Scientist: The target is the VRR-NUC domain-containing protein, with this sequence: MLENKIERYLKDEIEKINGKTFKFSSPGNNGVPDRIILHQGNTYFVELKKPGEKLRPLQKAVKKRFNKLGFNVYVLDSIDSVNGFIANIGGDQFHD

The starting binder is: MKKRFRLIAKINDDDSLILEEVEVDEEEASRLVKDQLKRFAKLGGPEWAKALIPVVEALNELFQ

This is the structural model for those sequences.
Amino acid sequence: MLENKIERYLKDEIEKINGKTFKFSSPGNNGVPDRIILHQGNTYFVELKKPGEKLRPLQKAVKKRFNKLGFNVYVLDSIDSVNGFIANIGGDQFHD
Amino acid sequence: MKKRFRLIAKINDDDSLILEEVEVDEEEASRLVKDQLKRFAKLGGPEWAKALIPVVEALNELFQ
């Protein structure tokens, strides 16, 4: 229930800034992030966690592999963390 | 042409993006990528769909 509220809030906030988000999965490849977010040509990955919950070892390994490809994986565990994430990606570069 | 495993992206009506492994040659992979672009454009327009294609390609390198 709480995870569904955070996930729905994230989805609504992304839509407000004209982004797109999808549930993300890859059968046979465990530990991939929960959601992908596309906003203004940029790509973000998100793991949704309960407050205080840590990434599992496989999730940490996948995050490192994503980082090597240039993708950030954000760990969001509250409405406040979602708000911080939205503020971060909504602060676009004006030089591109 | 040798077939190899390749991740392709499928978007379901429930807003799920799923990367599935398929065993395809290069010509089949090209057709699947074109199909993915058409489906992505239907869901939200070409700019975010164009961003998604290189993401899928990069993730193919990750899971090889």

Colleague: All structures and outcomes here reflect how a computational model sees the interface, and none is a laboratory measurement.

Scientist: What does E21K+W48T do to the starting binder?

Colleague: The modelled interaction gets stronger, so this design becomes the parent. W48, in the binder's second helix, lies against target K20, F22 and L38; the smaller threonine keeps only L38. Binder A51 gains a backbone hydrogen bond to target T43, perhaps because the helix settles differently. Position 21, on the second strand, makes no lasting contact either way, but neither replacement can be credited alone.

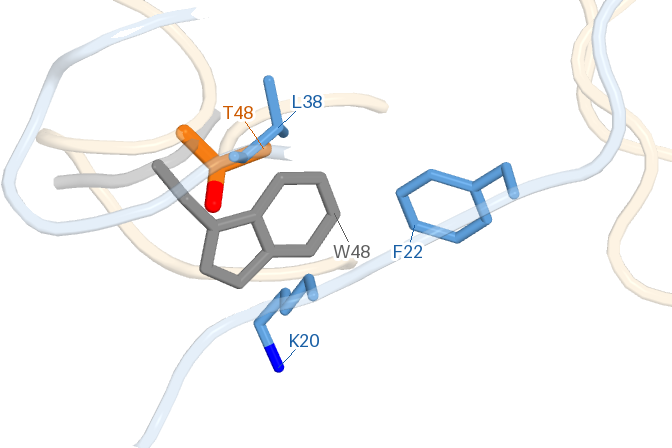
W48T beside target K20, F22 and L38, with the old side chain gray, the new one orange and target residues blue. Here and below, any dashes link polar atoms that lie close in one sampled model; a bond that most other predictions lack is treated as absent in the text.

Scientist: And L17E+A58R on that parent?

Colleague: The predicted interaction is far weaker, with no reliable placement for the binder. In the parent, second-strand L17 pairs its backbone with target K23 and S25 and rests on F24 and I36. Putting a charge on that greasy patch is probably costly, though arginine at second-helix position 58, near target L69 and F71, may contribute.

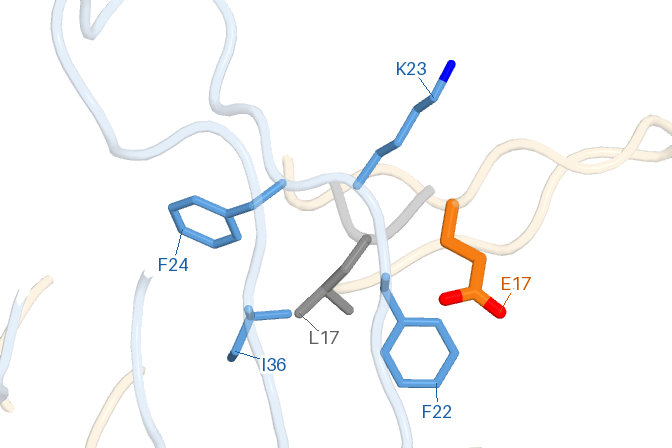
L17E, laid onto the parent's pose, with target F22, K23, F24 and I36.

Scientist: What about S16T+A51L?

Colleague: Together they strengthen the modelled interaction, and both are kept. On the second strand, threonine settles against target K23, which serine only grazed. In the second helix, leucine trades alanine's backbone hydrogen bond to target T43 for packing against L38 and G41, while binder T48 loses its hold on L38. The added nonpolar surface plausibly helps at both positions.

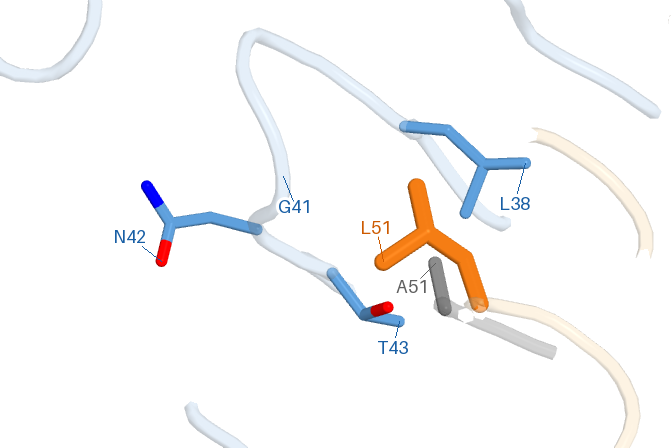
A51L among target L38, G41, N42 and T43.

Scientist: How does L17Y+T48V+L51S fare?

Colleague: It weakens the modelled interaction drastically, leaving no dependable pose. Tyrosine may bring a hydroxyl into the nonpolar patch at target F24 and I36, and serine lacks leucine's reach toward L38 and G41. Binder T48 was only brushing the target, so I suspect the other two more.

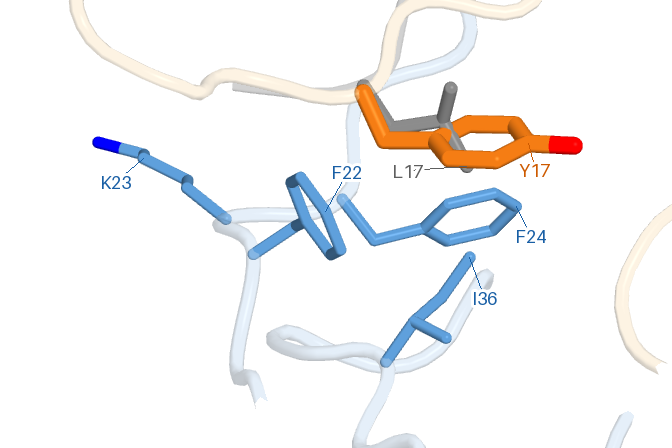
L17Y with target F22, K23, F24 and I36.

Scientist: Suppose we take I11M+I18S+L59A.

Colleague: Predicted strength stays about level, and the parent stands. Methionine on the first strand reaches target F22. Serine on the second exchanges packing on target P27 for a hydrogen bond to S25. In the second helix, alanine gives up L59's contacts with target F24 and F66, but binder V55 picks up F24 and F45. Gains and losses may cancel.

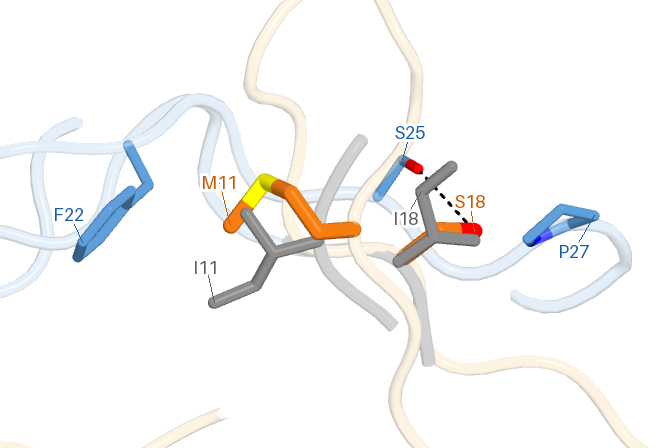
I18S and I11M near target F22, S25 and P27.

Scientist: What happens with L17F+I18E+V55I?

Colleague: The modelled interaction gets weaker. Phenylalanine preserves the strand pairing and adds target F22, while glutamate lies along target S25 and P27. Second-helix position 55 keeps target F71 but swaps I36 for T43. Binder L19 loses its backbone hydrogen bond to target S26, which suggests a disturbed strand without identifying the cause.

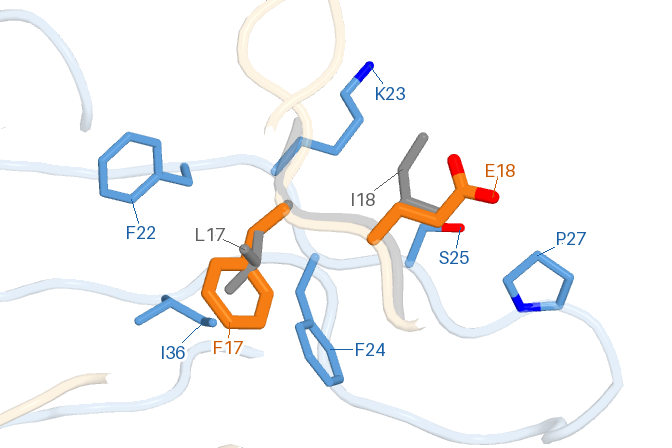
L17F and I18E along target F22, K23, F24, S25, P27 and I36.

Scientist: And L19I+L51S+L62A?

Colleague: A weaker predicted interaction results. Isoleucine retains the second strand's hydrogen bonds to target S25 and S26, so the second helix is the likelier problem. Serine loses target G41, and alanine loses F66 and the backbone hydrogen bond to R65. Binder F63 also leaves target N29 and V32 for R65.

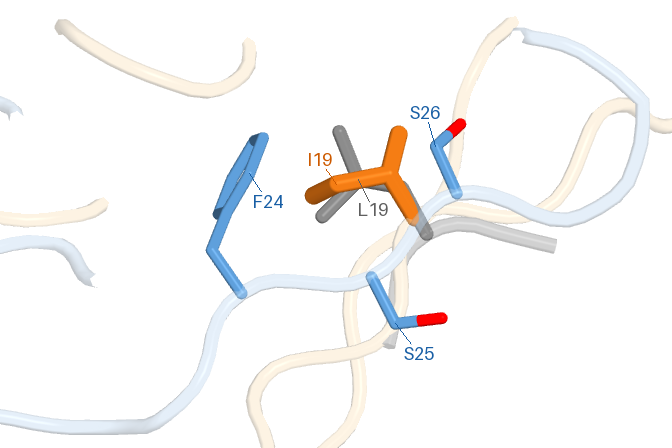
L19I beside target F24, S25 and S26.

Scientist: Where does L7S+D15F+L17S lead?

Colleague: To a much weaker modelled interaction, with no trustworthy binding position. First-strand L7 had only skimmed target S26 and N29, but D15 and L17 both pair with the target's strand. Serine at 17 removes the nonpolar cover over target F24 and I36, a likely cause, although the replacements aren't separated.

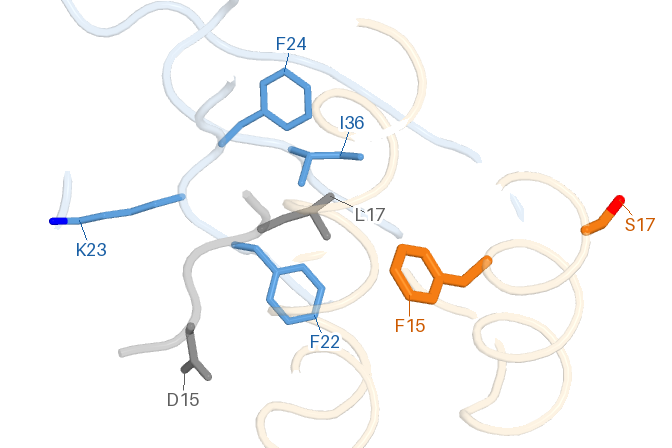
L17S and D15F, laid onto the parent's pose, with target F22, K23, F24 and I36.

Scientist: What comes of G44E+L51M+F63N?

Colleague: The interaction weakens in the prediction. Glutamate, in the loop between the binder's helices, forms a salt bridge with target K20 and touches F22, which binder L43 releases. Methionine keeps leucine's partners. Near the binder's end, asparagine abandons F63's packing on target V32 and F66 and hardly reaches N29, and that loss may outweigh the salt bridge.

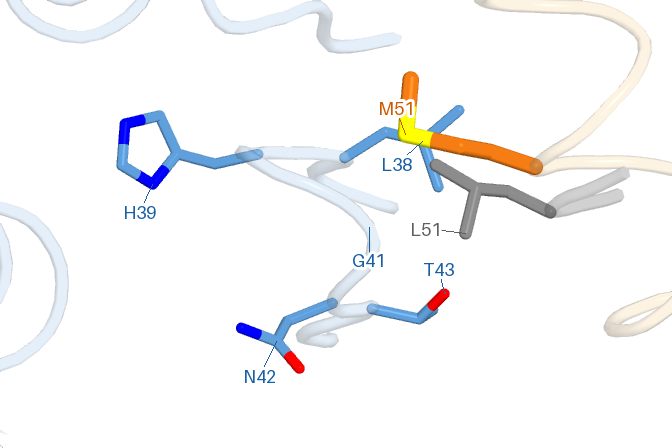
L51M among target L38, H39, G41, N42 and T43.

Scientist: How about L17F+G44E?

Colleague: This pair also lowers the predicted strength. Phenylalanine adds target F22 to leucine's contacts, and glutamate gains a salt bridge and backbone hydrogen bond with target K20. However, binder L43 comes off target F22, and binder V55 off I36. Losing the flexible glycine might shift the helices, but the contacts don't settle it.

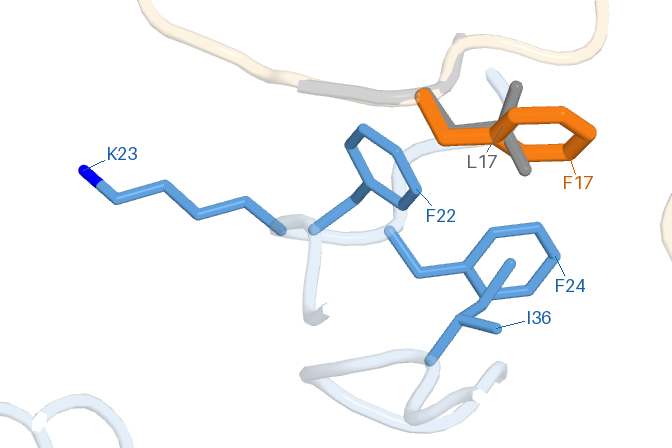
L17F against target F22, K23, F24 and I36.

Scientist: And L17F+P54D+A58K?

Colleague: Here the modelled interaction grows stronger, giving a new parent. Phenylalanine holds the same strand pairing and the same target F24 and I36 as leucine. Lysine's long nonpolar stem extends position 58's packing from target F71 to L69 as well. Aspartate only grazes F71, though removing proline could relax the second helix. Since F17 also appears in weaker predictions, the helix replacements may matter more.

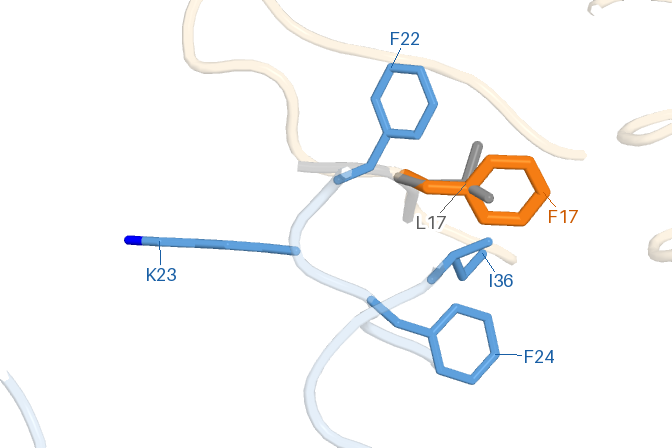
L17F with target F22, K23, F24 and I36.

Scientist: What does L37K+K42E+V55I do?

Colleague: It makes the predicted interaction stronger, and all three carry forward. Positions 37 and 42, in the first helix, have no stable target contact before or after. Isoleucine keeps valine's target F45 and F71 and adds I36 and T43, while binder L52 gains target F22. Fuller packing is the visible explanation, although V55I accompanied an earlier decline, so context probably counts.

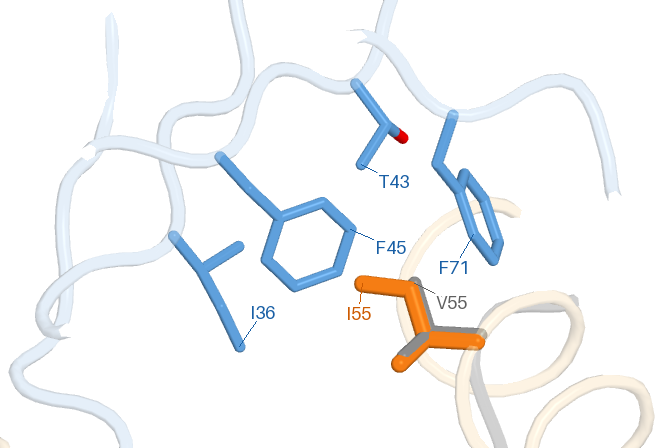
V55I among target I36, T43, F45 and F71.

Scientist: What about T48P+I53Y+D54E, all in the second helix?

Colleague: The modelled interaction loses strength. Proline leans on target K20, tyrosine stays clear of the target, and glutamate skims F71 as aspartate did. Farther along, binder K58 loses target L69 and binder L59 loses target F24, so the helix may sit less snugly.

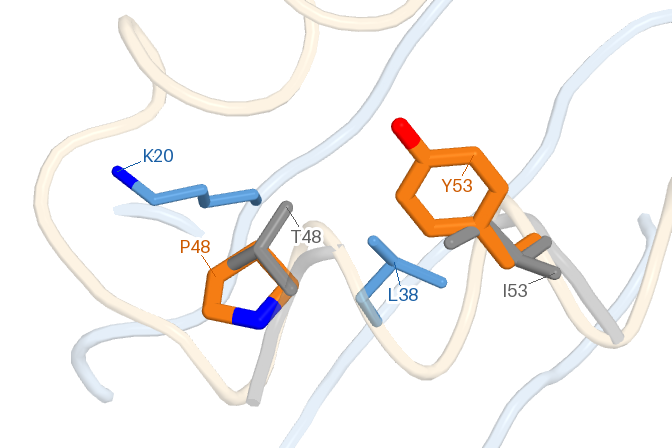
T48P and I53Y, shown with target K20 and L38.

Scientist: How does L43R+G44E+L62M compare?

Colleague: Predicted strength is essentially unchanged, so the parent stays. Arginine in the first helix gives up target F22, while the neighbouring glutamate takes it over and forms a salt bridge with K20. Binder E47 loses its hydrogen bond to target G41's backbone. Methionine reproduces leucine's contacts with target R65, F66 and L69. It looks like an even trade.

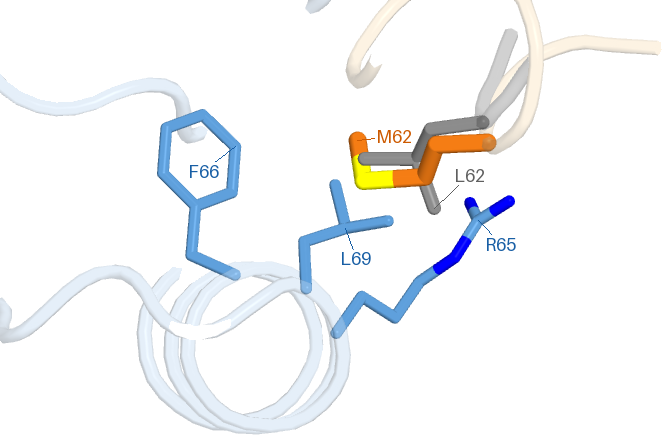
L62M against target R65, F66 and L69.

Scientist: And A9G+Q36R+L62M?

Colleague: That gives a weaker modelled interaction. Methionine again keeps leucine's contacts, and neither first-strand position 9 nor first-helix position 36 engages the target. Yet binder L59 loses target F24, and binder F63 loses target V32. Glycine could loosen the binder's sheet, but the direct contacts offer no explanation.

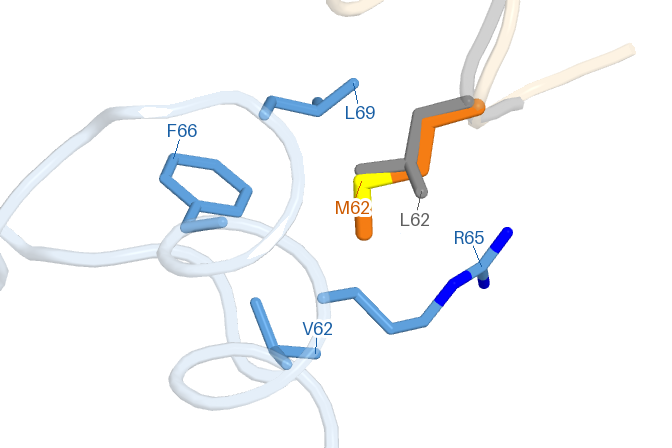
L62M with target V62, R65, F66 and L69.

Scientist: What happens with I18Q+L19T+L51M?

Colleague: The predicted interaction becomes weaker. Glutamine moves from target P27 to S25, and threonine keeps the pairing with S25 and hydrogen-bonds to S26. Methionine still meets target L38 and G41, but binder E47, L52 and I55 lose target G41, F22 and F45, respectively. A more polar strand or a shifted helix could be responsible.

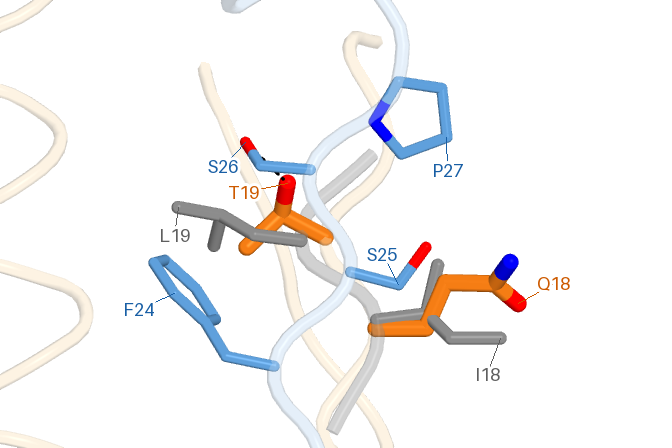
L19T and I18Q beside target F24, S25, S26 and P27.

Scientist: Which design is best overall?

Colleague: The one carrying S16T+L17F+E21K+L37K+K42E+W48T+A51L+P54D+V55I+A58K. Its modelled interaction is far stronger than the starting binder's, and its interface is predicted with confidence.

Its sequence is: MKKRFRLIAKINDDDTFILEKVEVDEEEASRLVKDQKKRFAELGGPETAKLLIDIVEKLNELFQ

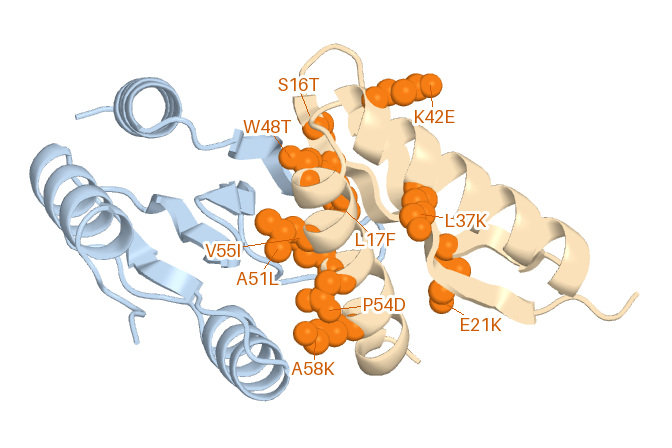
The whole final complex, with the target pale blue, the binder pale orange and side chains that differ from the start as orange spheres.

Scientist: So what does this target want from a binder?

Colleague: The predictions favor a paired strand beside a well-packed helix. Binder positions 15, 17 and 19 supply backbone hydrogen bonds to target K23, S25 and S26, with T16 against target K23 and I18 against P27. Position 17 suits leucine or phenylalanine over target F24 and I36. Glutamate, serine and tyrosine there each accompany a lost pose, always alongside other replacements.

Along the helix, the predictions favor leucine at 51 against target L38 and G41, isoleucine at 55 among I36, T43, F45 and F71, and lysine at 58 across L69 and F71. Binder L59, L62 and F63 cover target F24, R65, F66 and V32, while binder I11, L43 and L52 gather around target F22. Position 48 needs no large ring, and methionine can be tolerated at 62.

The predictions argue against serine or methionine at 51, and against shrinking 62 or 63, though none of these is isolated. A salt bridge from 44 to target K20 brings no net predicted gain in any combination tried, so preserving strand pairing and nonpolar packing appears to matter more.